A tyrosine in a loop between two strands is the landmark of this site on the putative peroxiredoxin bcp. The binder is a helical miniprotein of 64 residues.

Target: MLEIGQKAPDFCLPNQDEVEICLQDLKGKWVVLYFYPKDNTPGCTTEALDFTAHLEEFEELGAVVLGVSPQGCDSHKRFIEKKDLKVTLLCDEEIEVLKKYGAWGMKKMYGKEYEGVIRTTVLVDPQGNVAYIWPKVRVKGHVEKVLEKLRELIEN

Starting binder: DRQERLERELRRELRAARERFEDDESMSDAEYDRILNRILYRLDRDKGFDPDRIFAVYLDFAAE

Co-folded model of the target and the binder:
């Protein structure tokens, strides 16, 4: 189970342009990792657009915003182009990073068990430690809460 | 056709439940799951909707 204060699980994943992004290379910056189920769906689009709308504010605070989902990099690139997104999207086709961050789990509905992405956001501080976690995110109003928390953590 | 209309109807009900959940921070995850289950089981029993197609629609909705 991921906990506040632990070293953030390390990873390298390709972005939408197949350029490798490694968490360890982002030390010195805040990292907003948001884990989402699937490209080009209503909730995931709203979340990505909300992050895009606030991206300059995150950048002014010294933060990088990275979205992570199990679709491939071609899918992420099309999603970015179609919705005019400005966030970087990482391709976790092996579901490895999703599992490391607790953003993948067993669900039950209609008498059936299945696995899927648990919508999650994690703040990683400039030293590479987990500073905050939102499990089971409700998209409405979420990005504003992330920004508010980040400002709070920086000021303290 | 009829199946397409039933699937659209199911999606509308599931999305309405999600909007309610998103707007009501006092509603627990467990209560939300119970509401979704009631929708799915009601459409199974009342409309003659294929259980496998019901679950497939739910899976698409859940990934939204």
């Amino acid at each position: 189970m991921l906990e506040i204060g632990q070293k953030a699980p390390d990873f390298c994943l390709p972005n939408q342009d197949e350029v490798e992004i490694c968490l360890q290379d982002l030390k010195g910056k805040w990292v907003v990792l948001y884990f989402y189920p699937k490209d080009n769906t209503p909730g995931c689009t709203t979340e990505a657009l909300d992050f895009t709308a606030h991206l300059e504010e995150f950048e002014e605070l010294g933060a990088v915003v990275l979205g992570v989902s199990p679709q491939g990099c071609d899918s992420h690139k099309r999603f970015i182009e179609k919705k005019d997104l400005k966030v970087t999207l990482l391709c976790d086709e092996e579901i490895e990073v999703l599992k490391k961050y607790g953003a993948w789990g067993m669900k039950k509905m209609y008498g059936k068990e299945y696995e899927g992405v648990i919508r999650t956001t994690v703040l990683v501080d400039p030293q590479g430690n987990v500073a905050y976690i939102w499990p089971k995110v409700r998209v409405k109003g979420h990005v504003e809460k992330v920004l508010e928390k980040l400002r709070e953590l920086i000021e303290n | 056709d009829r199946q397409e209309r039933l699937e659209r109807e199911l999606r509308r009900e599931l999305r309405a439940a999600r909007e309610r959940f998103e707007d009501d921070e006092s509603m627990s995850d467990a209560e939300y799951d119970r509401i979704l289950n009631r929708i799915l089981y009601r459409l199974d029993r009342d409309k003659g909707f294929d259980p496998d197609r019901i679950f497939a629609v739910y899976l698409d909705f859940a990934a939204e």

All structures and effects here are computed from predicted interfaces, not measured.

The binder's second and third helices surround that tyrosine, target Y110, and its neighbour M109. The end of the first helix and the following loop face target R138, K140 and K145, while the binder's C-terminus meets target K38 and T41 to C44. Each mutant is built on and compared with the reference, the best design so far.

## F21->E and E64->L

In the first helix, F21 lies against target R138. The terminal E64 touches target T41 and P42 amid several backbone hydrogen bonds. The pair is expected to weaken the complex greatly. No reliable pose emerges, so neither substitution can be singled out.

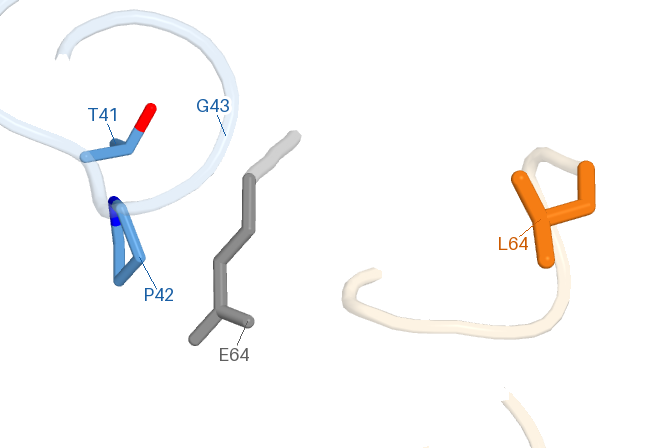
E64->L overlaid on the earlier pose, with the old side chain gray, the new one orange, and target T41, P42 and G43 blue. Dashes in these pictures mark polar contacts in a single prediction; some don't hold up in repeat predictions, and the text doesn't count them.

## D44->L and L59->W

D44, in the second helix, hydrogen-bonds to target Y110, and L59, in the third, rests on target Y114. The prediction flags a large possible affinity loss. The binder cannot be placed with confidence; a lost hydrogen bond or crowding by the tryptophan could be responsible.

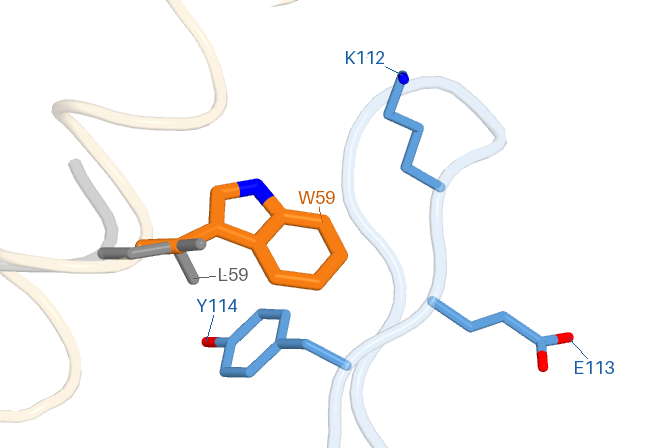
L59->W beside target K112, E113 and Y114.

## Y58->G and E64->Y

Y58, in the third helix, touches target M109 and Y114 and hydrogen-bonds to the latter, while E64 holds the target's T41 region. The modelled complex suggests much looser binding. Neither new residue keeps a steady contact, and the second helix loses some hold on target M109. Glycine removes a ring and tends to destabilize helices, though the two effects are not separated.

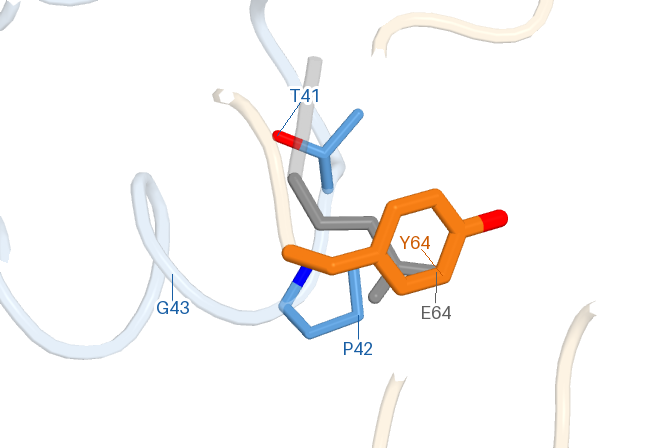
E64->Y near target T41, P42 and G43.

## A63->E

A63, ending the third helix, touches target K38 and makes a backbone hydrogen bond to target T41. With A63->E introduced, predicted affinity rises, and this mutant becomes the reference. Glutamate keeps both contacts and adds a salt bridge to that lysine, the likely source of the gain.

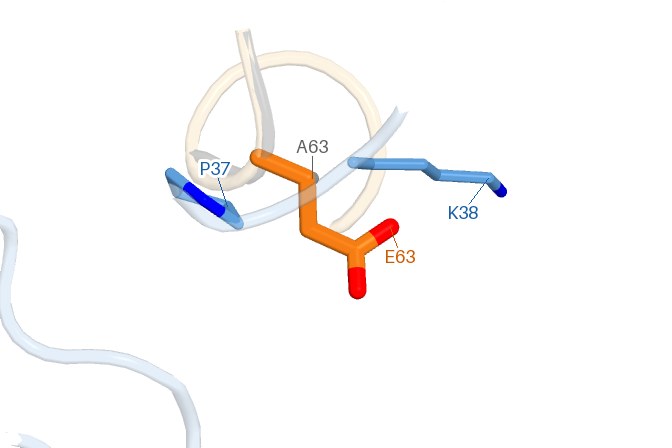
A63->E with target P37 and K38.

## D33->M and L59->V

D33, in the second helix, sits against target M109, and L59 against target Y114. Carrying both substitutions, the binder is predicted to bind far worse than the reference. Both new side chains keep their partners, and although binder E22 stops leaning on target K140, the contacts do not explain so large a drop.

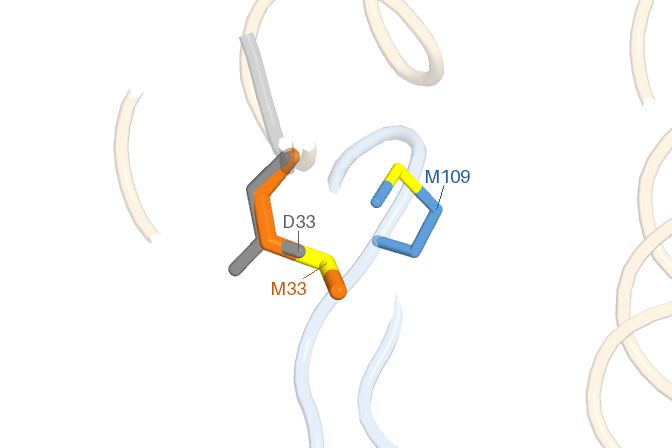
D33->M next to target M109.

## D24->I

D24, in the loop after the first helix, makes a backbone hydrogen bond to target R138. D24->I is predicted to reduce affinity sharply. There is no dependable pose to inspect. Aspartate often stabilizes turns, so a branched hydrophobe may distort the loop that receives the arginine.

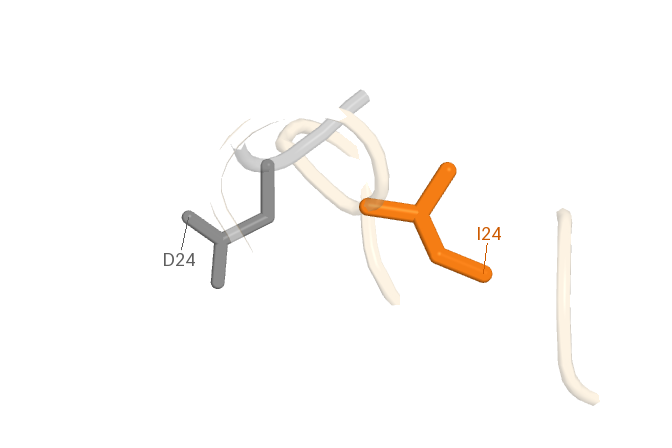
D24->I, with no target residue close enough to draw.

## L40->A

L40, in the second helix, spans target M109 and Y110. L40->A is expected to weaken the complex severely. Alanine reaches only the tyrosine, and binder D33 and N37 also lose the methionine. The leucine's bulk probably seats the whole helix against this target loop.

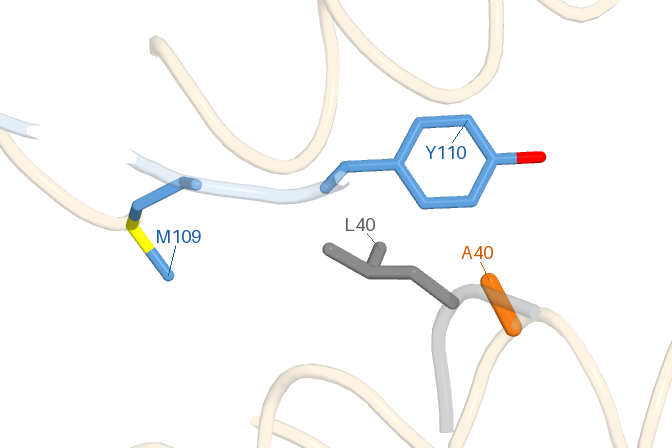
L40->A with target M109 and Y110.

## E25->D and D44->I

Loop residue E25 forms a salt bridge with target K145, and D44 hydrogen-bonds to target Y110. The computed result signals a large possible affinity loss. D25 only grazes target R138 and K145. I44 touches the tyrosine without a hydrogen bond, and binder I54 and F55 lose contact with that ring. Either missing polar interaction could matter.

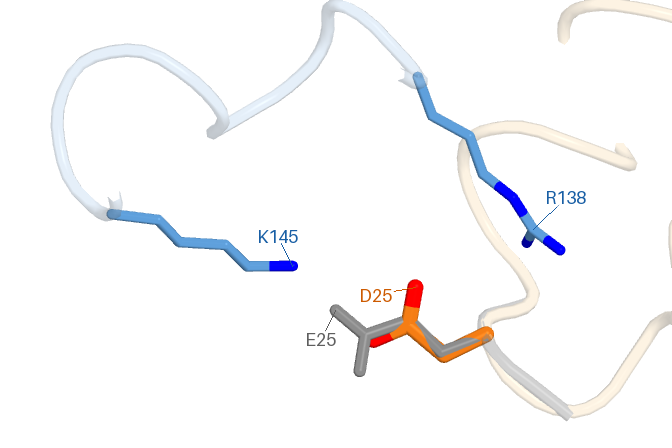
E25->D near target R138 and K145.

## F55->I

F55, in the third helix, contacts target Y110, K112 and Y114. The modelled complex suggests that F55->I loosens binding considerably. Isoleucine keeps the first two partners but misses target Y114, so bridging this surface seems to take a broad side chain.

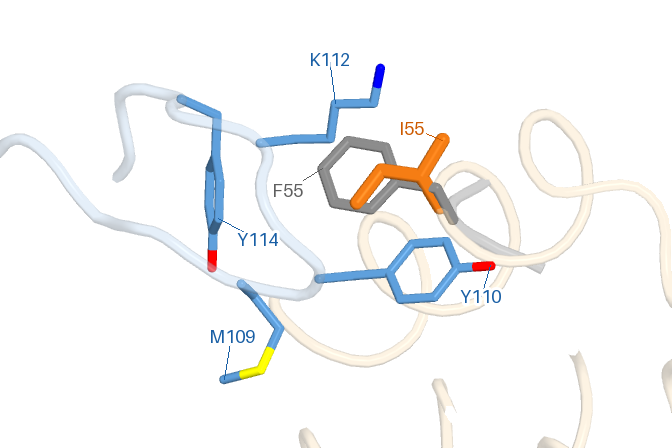
F55->I among target M109, Y110, K112 and Y114.

## D29->N and E64->S

D29, early in the second helix, brushes target K136 and R138, while E64 lies on target T41 and P42. With both substitutions, predicted affinity holds about steady, and the reference stays. N29 rests on target K136. S64 loses the packing but has hydrogen bonds to target G43 and R119, suggesting that the terminal glutamate side chain is dispensable.

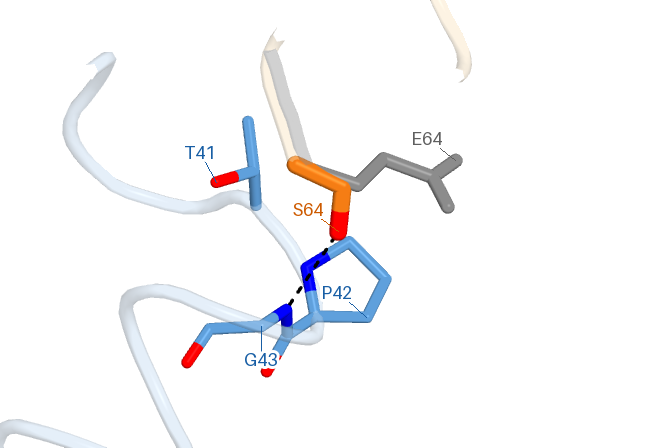
E64->S beside target T41, P42 and G43.

## F21->W and F55->W

F21 lies on target R138, and F55 across target Y110, K112 and Y114. Carrying two tryptophans, the binder is predicted to bind better, and it becomes the reference. W21 keeps the same contacts, while W55 adds target M109. That wider reach plausibly helps, but neither substitution is tested alone.

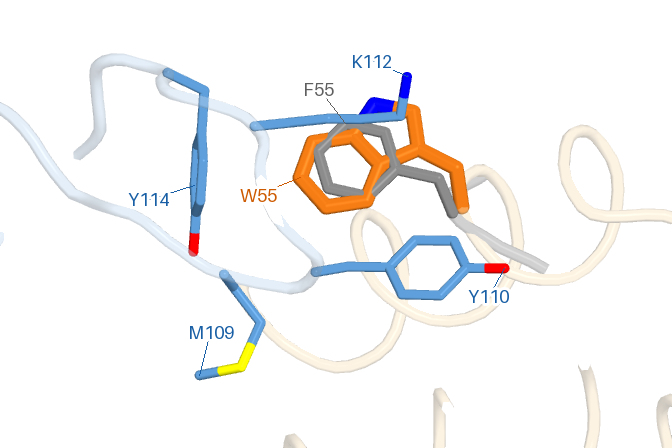
F55->W among target M109, Y110, K112 and Y114.

## P51->S and Y58->I

P51, starting the third helix, skims target Y110, and Y58 engages target M109 and Y114. The pair is predicted to reduce affinity greatly. S51 has no stable contact, and I58 retains only the methionine, from which binder D33, L36 and N37 withdraw. As with glycine earlier, losing the tyrosine is a likely but unisolated cause.

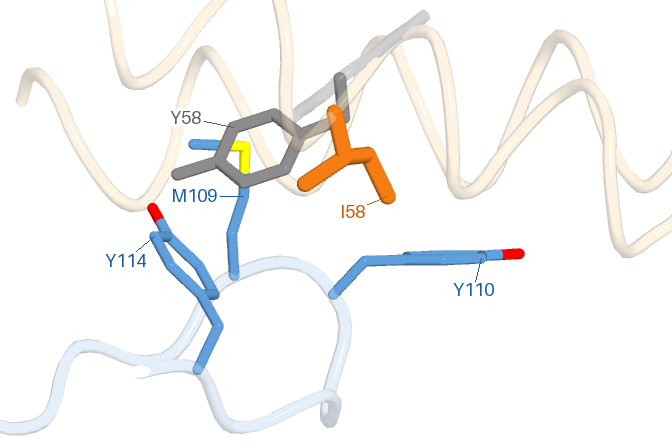
Y58->I with target M109, Y110 and Y114.

## E22->P and Y41->F

E22, in the first helix, touches target K140. Y41, in the second, lies on target Y110 and hydrogen-bonds to the backbone of target G111. These substitutions are expected to weaken the complex drastically. No trustworthy pose results; proline may disrupt the helix, and phenylalanine lacks the hydrogen-bonding hydroxyl.

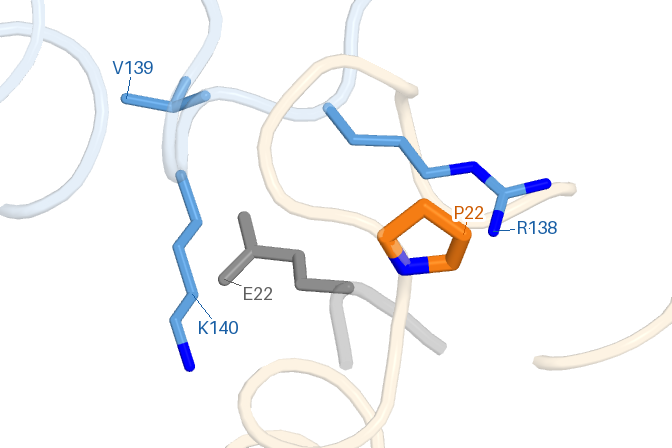
E22->P overlaid on the earlier pose, near target R138, V139 and K140.

## D44->E and F49->Y

D44 touches and hydrogen-bonds to target Y110, whereas loop residue F49 has no steady target contact. The prediction flags a possible affinity gain, and both substitutions enter the reference. E44 keeps the hydrogen bond without the packing, and Y49 remains off the interface. The contacts leave the gain unexplained.

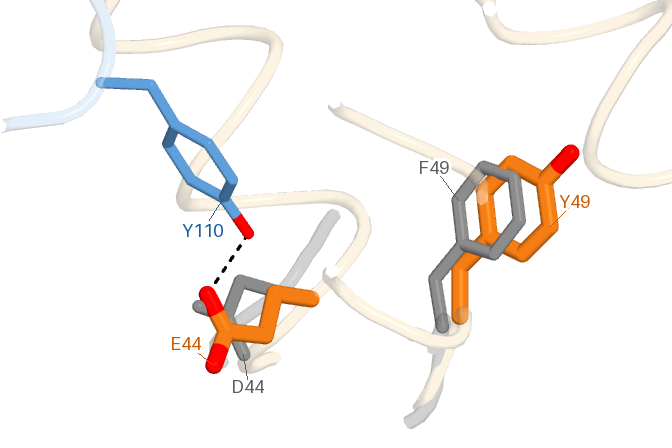
D44->E and F49->Y, with target Y110.

## I54->L and E64->Y

I54, in the third helix, touches target Y110, and E64 meets target T41 to C44. The modelled complex suggests looser binding. L54 keeps its partner, but Y64 shifts its packing to target P42 and G43, losing the backbone hydrogen bond to the latter, and binder E63 leaves target P37. A bulky terminus may fit poorly, although L54 could contribute.

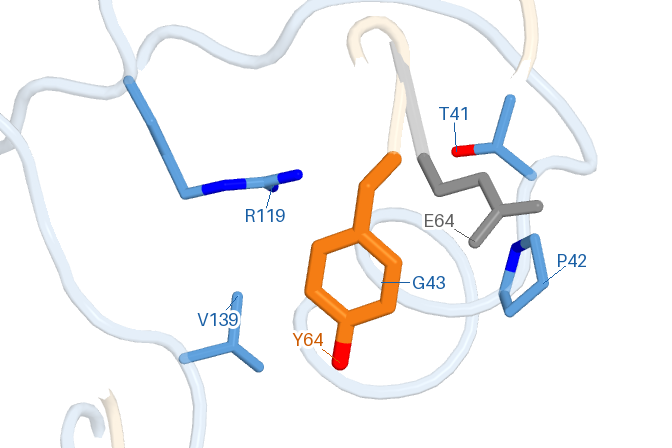
E64->Y with target T41, P42, G43, R119 and V139.

## D52->K

D52, in the third helix, has no lasting target contact in the reference. With D52->K introduced, computed affinity is about the same, and the substitution is not kept. Lysine finds no partner either, which probably explains why the charge reversal is tolerated.

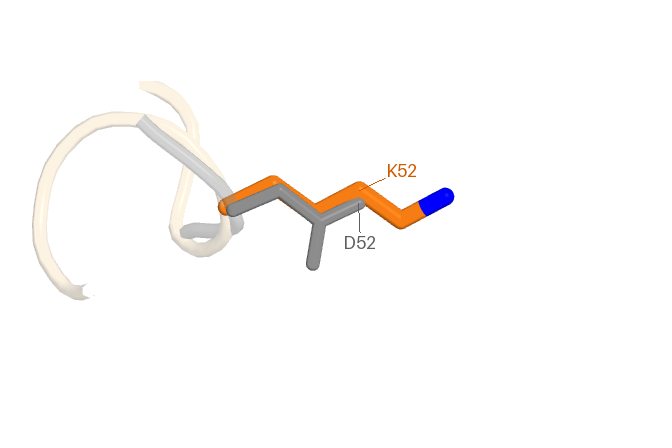
D52->K, with no target residue near enough to show.

## E25->D and M27->I

In the binder's first loop, E25 pairs with target K145, and M27 makes a backbone hydrogen bond to target R138. This mutant is predicted to bind much like the reference, which stays. I27 preserves the backbone bond, while D25 loses the salt bridge. That bridge therefore looks expendable, pointing to D44->I as the likelier cause of the earlier loss with E25->D.

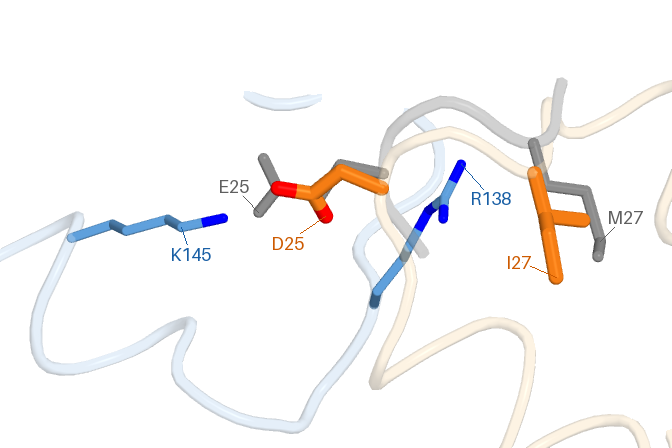
E25->D and M27->I near target R138 and K145.

## What the target asks of a binder

The best design carries F21->W, D44->E, F49->Y, F55->W and A63->E. It is predicted to bind far better than the start, with a confidently modelled interface.

Final binder: DRQERLERELRRELRAARERWEDDESMSDAEYDRILNRILYRLERDKGYDPDRIWAVYLDFAEE

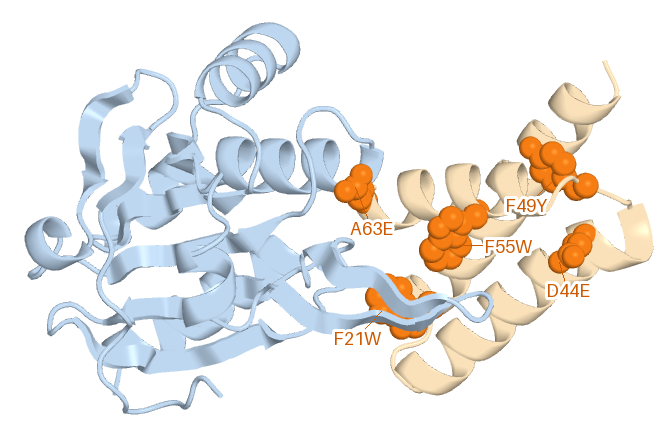
The final complex, with the target pale blue, the binder pale orange, and side chains that differ from the start as orange spheres.

The predictions favor large side chains around target M109, Y110 and Y114: leucine at binder position 40 and an aromatic at 55, with tryptophan in the best design. Paired substitutions also support tyrosine at 58, leucine at 59, and an acidic hydrogen-bond acceptor at 44 for target Y110.

At the basic edges of the site, they favor glutamate at binder position 63 for target K38, aspartate at 24 in the loop holding target R138, and probably an aromatic at 21 against that arginine. Binder positions 25, 27, 29 and 52 appear more forgiving, as does serine at 64.

The clearest things to avoid are trimming binder positions 40 or 55 and placing a branched hydrophobe at 24. With less certainty, the predictions also disfavor a hydrophobe at 44, loss of the ring at 58, proline at 22 and a bulky hydrophobic terminus.